Nanobody substitutions against a Leptolyngbya DM13 domain

The surface covered by this nanobody (VHH) was a patch made mostly of loops, with a little helix and strand at one side, on a DM13 domain-containing protein from an unclassified Leptolyngbya. All structures and binding effects described here were predictions from computer-built interfaces, and none was measured. Residues are numbered sequentially along each chain, without an antibody numbering scheme.

Target sequence: MSTFSGLEGHTTTGSIGVAVIAGVGGDLAFQNFQTDADTSDLRAYLTIRGDLSKRTVDLGALQQTSGSFNVPFPDDTDISLFNVLIVKSGDRCIGKAHIA

Starting nanobody: QVKLQESGGGLVQPGESLTLSCAVSVRGYDILEMGWYRQAPGKQREMVASITRRGSPDYLDSVKGRFTVSRDNTKNTVKLQMNSLKPEDTAIYYCNADLRRGPDDPDYWGQGTQVTVSS

Backbone model:
């Protein structure tokens, strides 16, 4: 389980876990997520080393922007390729967490 | 040490084909992902194609159907077959290899090969 760090001057807190159930799929479990960034357009990405120019998985708009919730990733995702979750607000990266 | 050696770039006319090749010299490590990135002047570098150690490719939408990435795990070589080339494909193409998953592990990049598609 890894904690969020803020980016670009934002405070972003909470933790992240990965849950994979064979034959069902996989989720990122956000726990106690909170940010001081604008929450009207939050999106999450699986990344390699936080580098948005490499292979990524766009997890889409966050349906819940604070607290504890799960975000699914696509069934064919090789989660072992990715080690940093990035959260963006609009065009700004506002938080990251190591995920493996 | 890890070295990446690219080849196959050049000047072509629209509709022509090129094959890029990259050999990765490494001992004792699996290469988790290999791929090709490109950067045109004044633009951000973008992933063109990548392929995992299990052969799962991923492509930039604008090259899907025209470009094919492949790798040979015994030779640690990645290739990019570029068909139906367009002027907008003009860029420096860089080979990339990812050997580790840690956030502090370095990226490994080639020096780049120029692809120019004349209009």
């Amino acid at each position: 389980m890894s904690t969020f760090s803020g980016l670009e001057g934002h405070t972003t807190t909470g933790s992240i876990g990965v849950a994979v159930i064979a034959g069902v799929g996989g989720d990122l479990a956000f726990q106690n997520f909170q940010t001081d960034a604008d929450t009207s357009d939050l999106r999450a990405y699986l990344t390699i080393r936080g580098d948005l120019s490499k292979r990524t998985v766009d997890l889409g708009a966050l349906q819940q922007t604070s607290g504890s919730f799960n975000v699914p990733f696509p069934d064919d995702t090789d989660i072992s390729l990715f080690n940093v979750l990035i959260v963006k607000s609009g065009d700004r990266c506002i938080g990251k967490a190591h995920i493996a | 040490q890890v070295k990446l050696q690219e080849s196959g770039g050049g000047l072509v006319q629209p509709g022509e084909s090129l094959t890029l090749s990259c050999a990765v010299s490494v001992r004792g490590y699996d290469i988790l992902e290999m791929g090709w990135y490109r950067q045109a002047p004044g633009k951000q570098r973008e992933m063109v194609a990548s392929i995992t150690r299990r052969g799962s490719p991923d492509y930039l939408d604008s090259v899907k159907g025209r470009f094919t990435v492949s790798r040979d795990n015994t030779k640690n070589t990645v290739k990019l077959q570029m068909n139906s080339l367009k002027p907008e494909d003009t860029a420096i193409y860089y080979c990339n290899a990812d050997l580790r998953r840690g956030p502090d592990d370095p990226d490994y990049w080639g020096q780049g090969t120029q692809v120019t598609v004349s209009s």

In the starting model, the binder's Glu33, Ser50, Ser56 and Asp58 gathered around the target's Arg55, while its Tyr37, Asn96 and Asp107 met the target's Lys54. The binder's Asp98 and Asp107 formed salt bridges with target Arg49, and its framework Arg45 reached target Asp51 and Ser53. Each step made a substitution in the binder and compared the result with the best design so far.

Step 1. Arg101Tyr replaced a CDR3 residue that had no steady contact with the target. The variant ranked about the same and was not kept. Tyrosine found no lasting partner either, and binder Arg45 lost its salt bridge to target Asp51. Position 101 probably contributed little with either side chain.

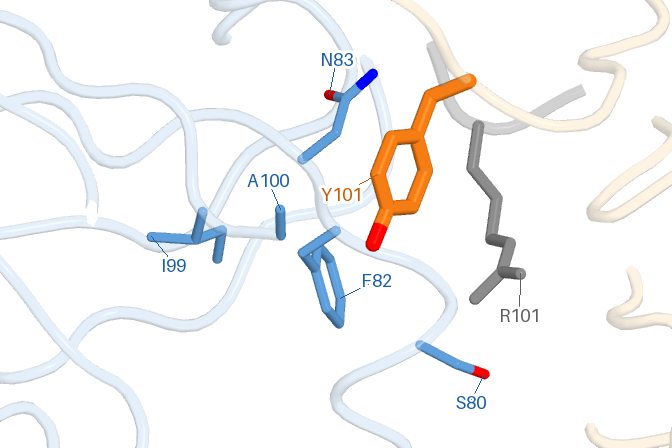
Arg101Tyr near target Ser80, Phe82, Asn83, Ile99 and Ala100, with the old side chain gray, the new one orange and target residues blue. Each close-up shows one of several predicted models, with close polar atoms joined by dashes; some don't hold up in repeat predictions, and the text doesn't count them.

Step 2. Ser50Asp put a negative charge in CDR2, where serine had hydrogen-bonded to target Arg55. It was predicted to be harmless but no improvement, so serine stayed. The aspartate lay against Arg55 and formed a salt bridge, while the link from binder Arg45 to target Asp51 disappeared. The gains and losses may have canceled.

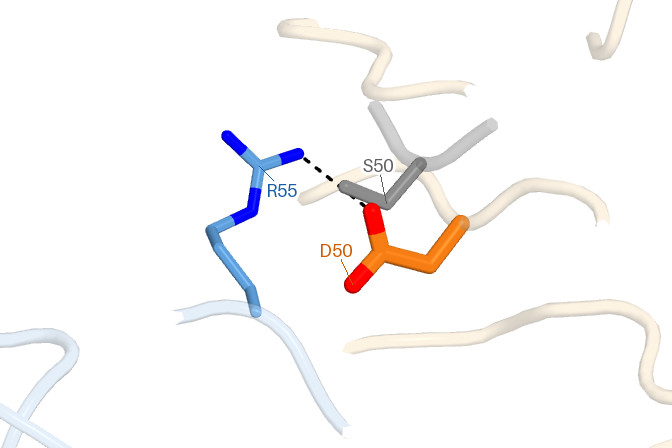
Ser50Asp beside target Arg55.

Step 3. Ser56Asp changed a CDR2 residue that had a backbone hydrogen bond with target Arg55. This variant was predicted to bind more tightly and became the best design so far. The backbone bond persisted, but salt bridges from binder Arg45 to target Asp51 and from binder Asp107 to target Arg49 were lost. The contacts did not explain the gain, though longer-range attraction to the positive patch was a possibility.

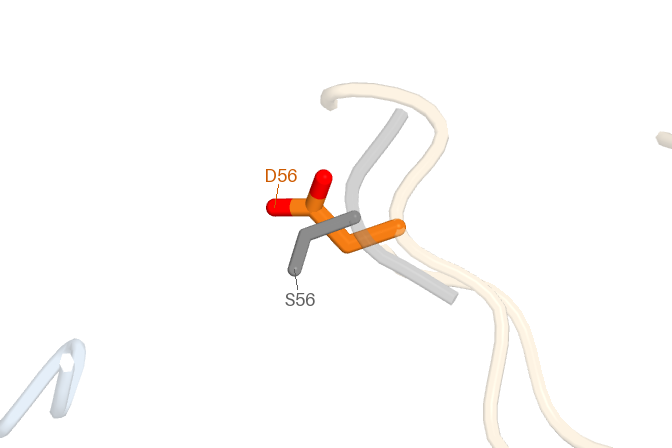
Ser56Asp, with no target residue close enough to draw.

Step 4. Leu32Asp exchanged a CDR1 leucine that only grazed target Leu81. The design underperformed in silico and was dropped. Aspartate made no steady contact, and binder Tyr37 lost a hydrogen bond it had been making to target Lys54. A short, charged side chain was probably a poor neighbor for the nonpolar Leu81.

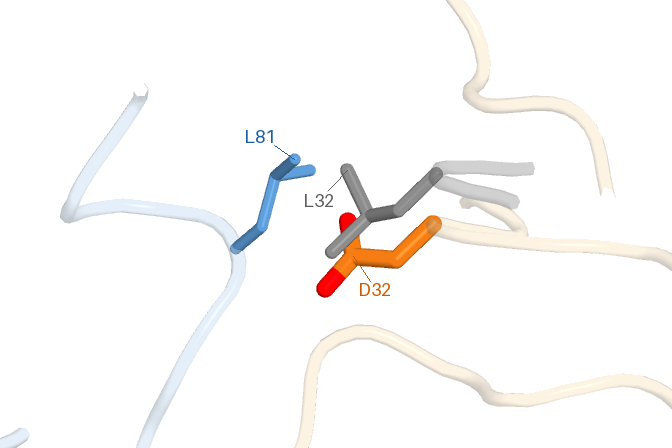
Leu32Asp near target Leu81.

Step 5. Asp56Tyr put an aromatic ring at the position whose backbone hydrogen bond involved target Arg55. It ranked worse, and Asp56 was retained. The variant could not be placed reliably on the target, so its contacts were unknown. With aspartate ahead of both serine and tyrosine, negative charge seemed useful here.

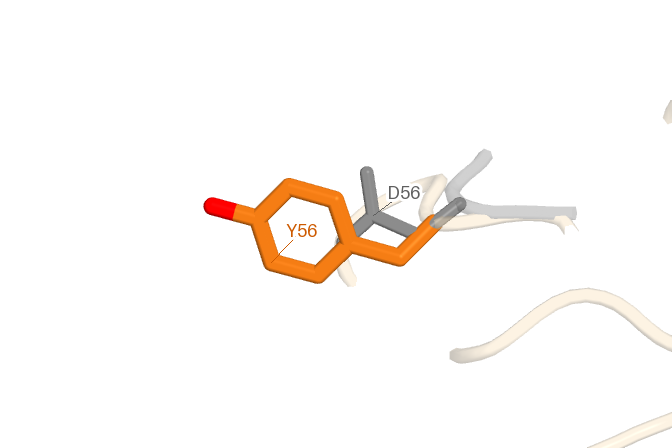
Asp56Tyr, with no target residue within drawing range.

Step 6. Asp107Asn removed the charge from a CDR3 residue that formed a salt bridge with target Lys54 but also sat near the like-charged target Asp51. The substitution was predicted to be harmful and was discarded. No trustworthy binding arrangement emerged. Since asparagine is nearly the same size as aspartate, the attraction to Lys54 probably mattered more than the repulsion from Asp51.

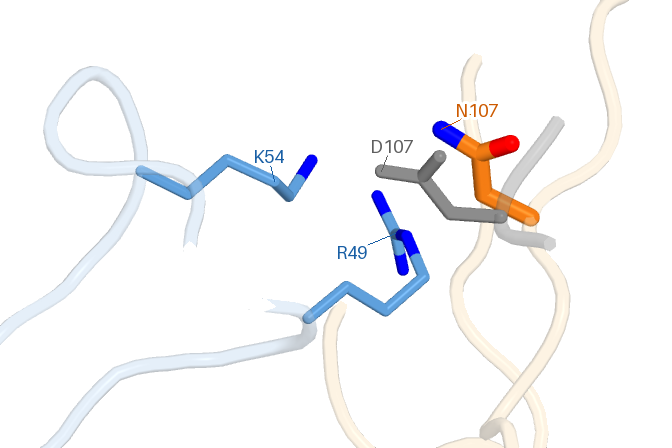
Asp107Asn with target Arg49 and Lys54.

Step 7. Ser50Leu swapped the serine hydrogen-bonded to target Arg55 for a larger, nonpolar residue. Predicted binding was much weaker, so the substitution was rejected. The model settled on no convincing complex. Leucine has no side-chain group to accept a hydrogen bond from arginine, and it may also have crowded the site.

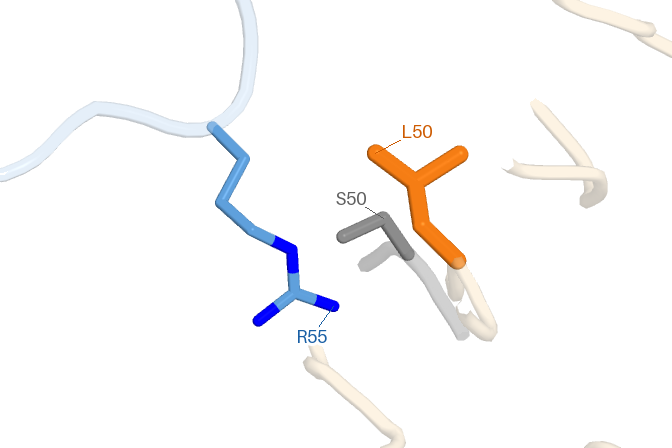
Ser50Leu next to target Arg55.

Step 8. Asp107Lys reversed the charge of the residue paired with target Lys54 and close to target Asp51. It ranked far worse and was set aside. Its position on the target was too uncertain to read contacts from. Lysine would have faced the positive Lys54 and Arg49, and that repulsion could explain why reversing the charge cost more than removing it.

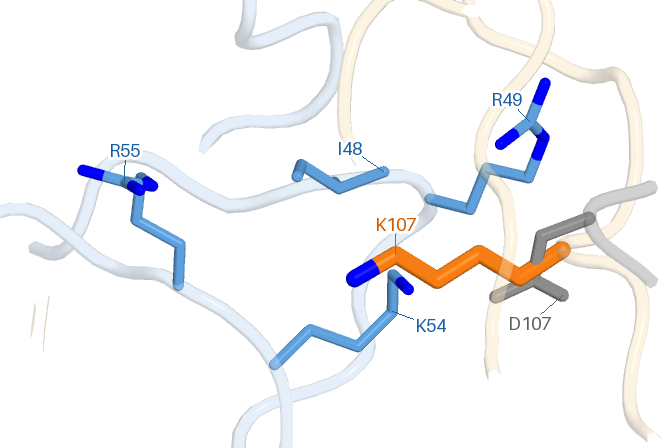
Asp107Lys laid onto the earlier design's pose, with target Ile48, Arg49, Lys54 and Arg55.

Step 9. Glu33Asp shortened the CDR1 acid that rested against target Arg55 and formed a salt bridge with it. The variant outperformed the best design so far in silico and replaced it, carrying Asp56 along. Aspartate kept both interactions. Binder Asp107 regained its salt bridge to target Arg49, while binder Tyr37 lost its hydrogen bond to target Lys54. The shorter, less flexible acid may have held Arg55 in a way that better suited the rest of the interface.

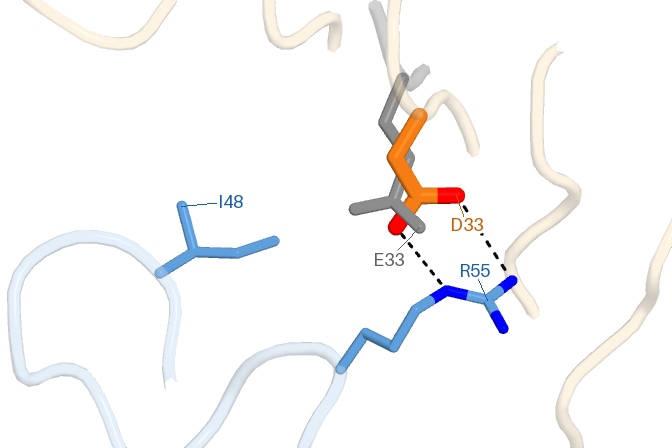
Glu33Asp with target Ile48 and Arg55.

Step 10. Ser50Asp was tried again, now alongside Asp33 and Asp56, where the serine had both side-chain and backbone hydrogen bonds with target Arg55. This time the design was predicted to bind far more weakly, and it was not kept. Asp50 again packed against Arg55 and formed a salt bridge, but binder Asp33 lost both its packing and its salt bridge there. Binder Pro103 picked up a contact with target His98. The acids appeared to compete for the same arginine, a reminder that a substitution's effect depends on its neighbors.

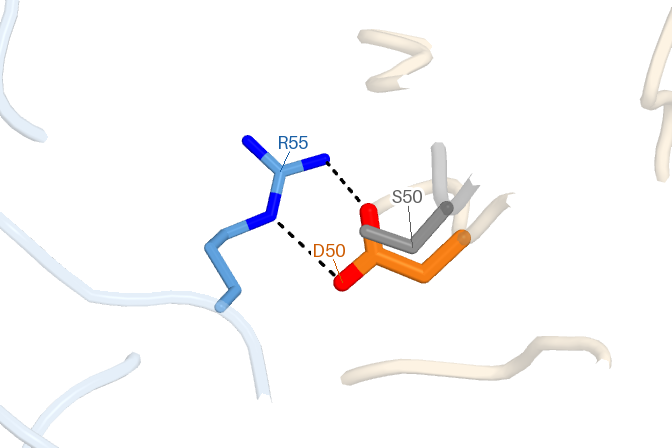
Ser50Asp and target Arg55.

Step 11. Leu32Pro replaced the leucine that lightly brushed target Ser80 and Leu81. The result ranked worse, and leucine stayed. Proline had no steady contact, binder Asp33 came away from target Arg55, and binder Ser50 lost its backbone bond to that arginine. In CDR3, Gly102 gained a backbone hydrogen bond with target Arg49, and Pro103 met target Asn83 and Val84. Proline's constrained backbone may have shifted the loop carrying Asp33.

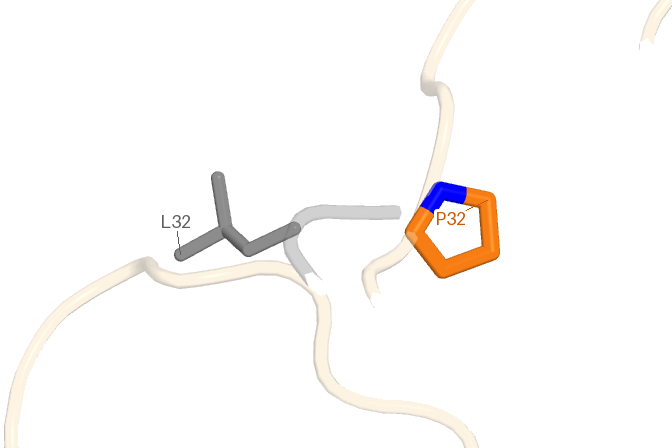
Leu32Pro with the old binder laid onto the new pose and no target residue near enough to draw.

Step 12. Thr52Ala trimmed a CDR2 side chain that lay against target Arg55 and Leu81. Weaker binding was predicted, so threonine was kept. Alanine touched only Leu81. Binder Asp33 and Asp56 lost their packing and backbone bond, respectively, with target Arg55, and binder Arg53 lost a hydrogen bond to target Ser80. Threonine probably helped brace the arginine among its partners.

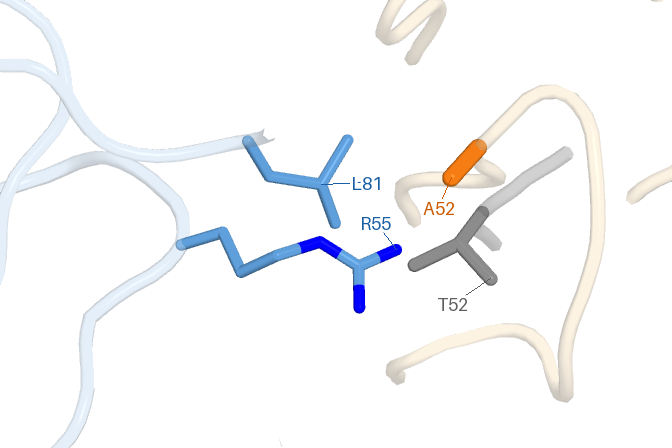
Thr52Ala with target Arg55 and Leu81.

Step 13. Asn96Met altered the CDR3 residue that hydrogen-bonded to target Lys54. The variant underperformed by a wide margin in silico and went no further. No dependable docked structure was obtained. Methionine is longer and a poor hydrogen-bond acceptor, so it likely left the lysine's charged tip without a good partner.

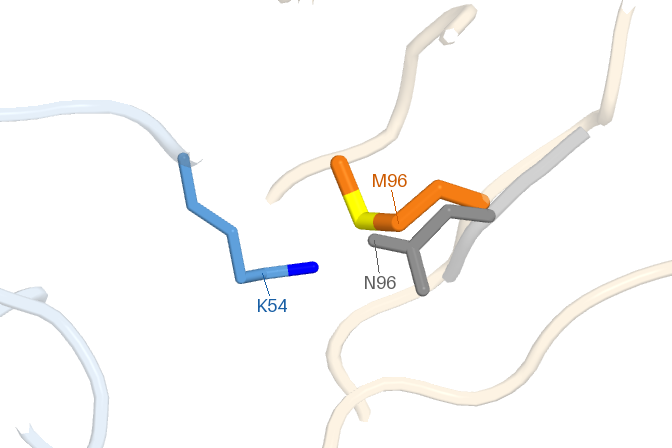
Asn96Met laid onto the earlier design's pose beside target Lys54.

Step 14. Ser50Arg introduced a long, positive side chain in place of the serine hydrogen-bonded to target Arg55. It was predicted to be very harmful and was rejected. The binder's placement remained unresolved. Bulk and like charge beside Arg55 were plausible causes, and together with the leucine and aspartate results this suggested a site best suited to a small, neutral, polar residue.

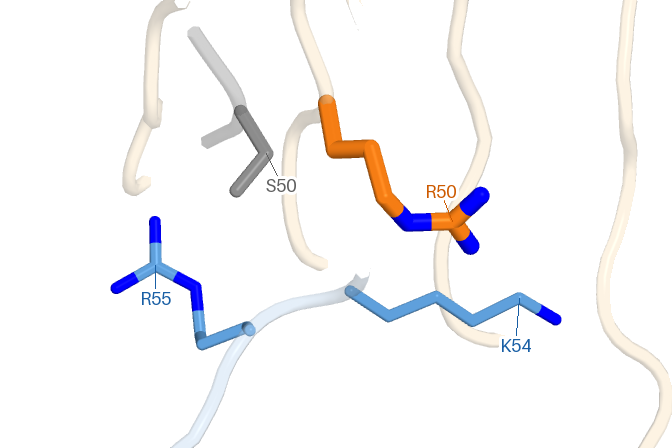
Ser50Arg with target Lys54 and Arg55.

Step 15. Leu32Tyr placed an aromatic ring where leucine had made only glancing contact with target Ser80 and Leu81. It ranked better and joined Asp33 and Asp56 in the best design so far. Tyrosine packed against both target residues. Elsewhere, binder Met47 settled against target Lys54, and target Arg49 gained a backbone hydrogen bond with binder Leu99 and packing from binder Asp107. The ring probably filled a gap that leucine, aspartate and proline had left open.

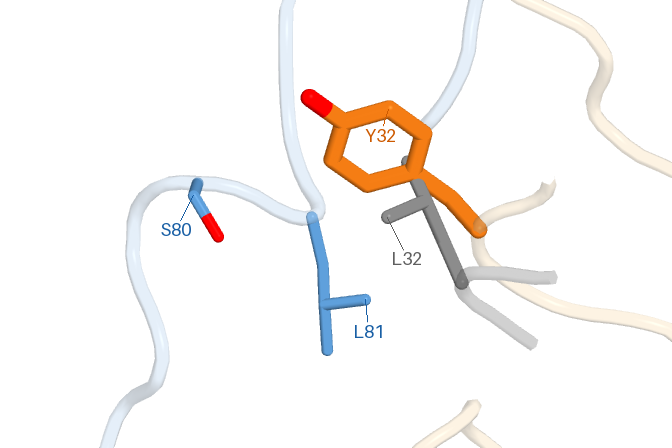
Leu32Tyr with target Ser80 and Leu81.

Step 16. Gly55Arg added a side chain at a CDR2 position with no steady target contact. The design was predicted to bind much more weakly, and glycine was retained. The new arginine found no stable partner. Binder Asp56 gained a salt bridge to the target's Arg55, while binder Met47 left target Lys54. These contacts did not account for so large a drop; the loop may have needed glycine's flexibility, or the added positive charge may have been unfavorable.

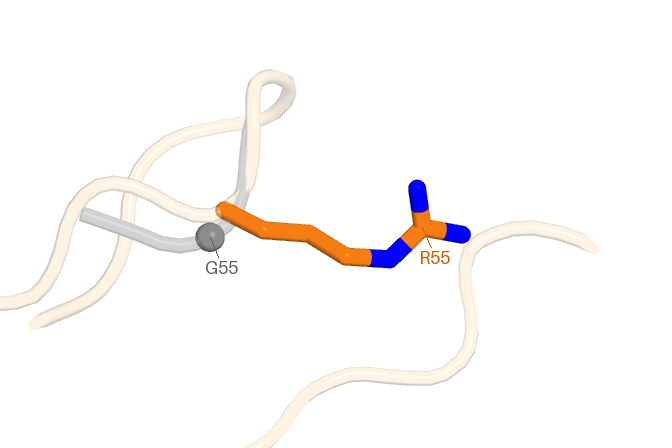
Gly55Arg, with no target residue close enough to show.

Step 17. Asp33Tyr replaced the acid that packed against target Ile48 and Arg55 and formed a salt bridge with the latter. It ranked far worse and was discarded. Tyrosine touched both residues as well as target Leu81, and binder Tyr32 gained hydrogen bonds to target Ser80. However, the salt bridge was gone, as were binder Met47's contact with target Lys54 and binder Leu99's bond to target Arg49. Extra packing apparently could not replace the charge pairing.

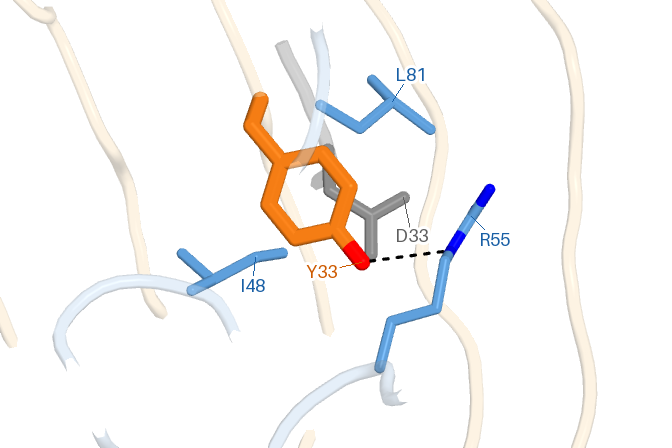
Asp33Tyr with target Ile48, Arg55 and Leu81.

Step 18. Arg100Lys kept the charge of a CDR3 residue that hydrogen-bonded to the backbone of target Ser80 and Leu81 and rested on target Asn83. The variant fell far behind in silico, so arginine stayed. Lysine bonded to the backbone of Ser80 and Phe82 and packed against Ser80, Leu81 and Asn83. Binder Pro103 reached target His98, but the binder's Met47 and Leu99 lost their contacts with target Lys54 and Arg49. Arginine's broad, flat end group may have set the loop in a position that lysine could not reproduce.

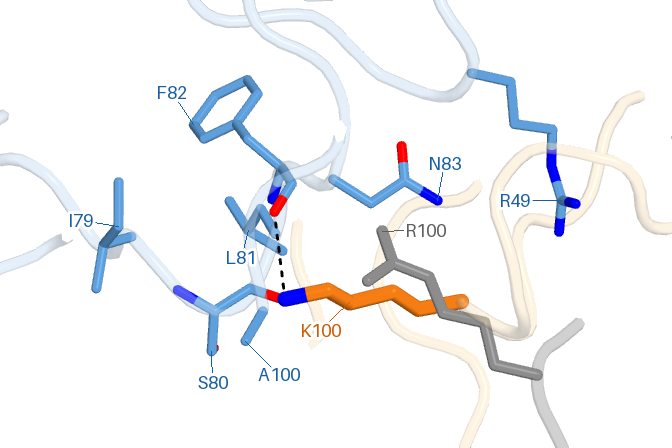
Arg100Lys with target Arg49, Ile79, Ser80, Leu81, Phe82, Asn83 and Ala100.

Step 19. Asp107Val substituted a nonpolar residue for the acid that packed against target Arg49, bridged it and target Lys54, and still lay near target Asp51. Predicted binding weakened sharply, and aspartate was kept. The model offered no credible placement for the variant. As with asparagine and lysine, the loss of negative charge was the likely cause.

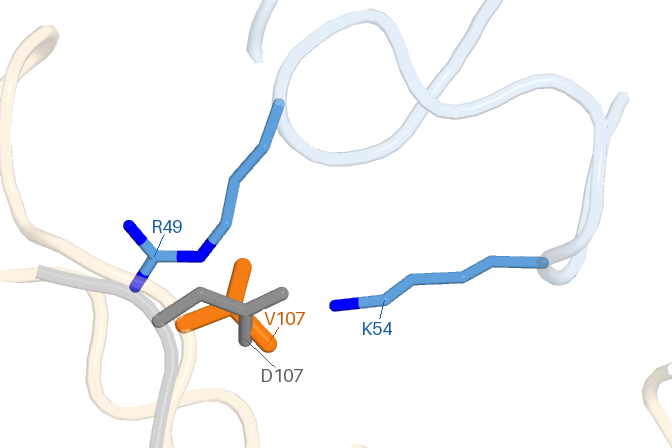
Asp107Val laid onto the earlier design's pose, with target Arg49 and Lys54.

The best design overall was the one from step 15, Leu32Tyr/Glu33Asp/Ser56Asp. It ranked far better than the starting nanobody, although its interface was predicted with only moderate confidence.

Final nanobody: QVKLQESGGGLVQPGESLTLSCAVSVRGYDIYDMGWYRQAPGKQREMVASITRRGDPDYLDSVKGRFTVSRDNTKNTVKLQMNSLKPEDTAIYYCNADLRRGPDDPDYWGQGTQVTVSS

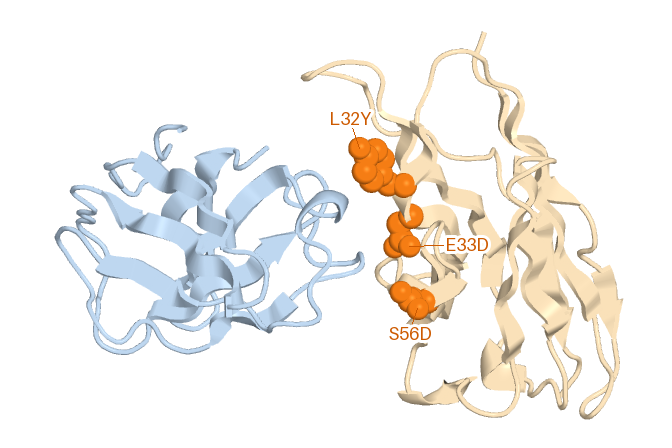
The whole final complex, with the target pale blue, the binder pale orange and side chains that differ from the start as orange spheres.

For this target, the predictions favored acidic and polar partners placed carefully around its Arg49, Lys54 and Arg55. Target Arg55 was best served by a short acid at binder position 33, a small hydroxyl at 50, threonine at 52 and aspartate nearby at 56. Target Lys54 called for a hydrogen-bond acceptor such as Asn96 and an acid at 107, which also reached target Arg49. Binder Asp98 paired with Arg49 too, and framework Tyr37, Met47 and Trp109 lay against Lys54, but none of these was varied. At target Ser80 and Leu81, the models preferred an aromatic ring at binder position 32 and arginine at 100.

The predictions argued against removing the negative charge at binder position 33 or 107, putting a large residue at 50, or crowding another acid into that position once Asp33 and Asp56 were present. They also disfavored aspartate or proline at 32, lysine at 100 and arginine in place of Gly55. Added contacts tended not to help when they came at the expense of existing ones with the target's basic residues.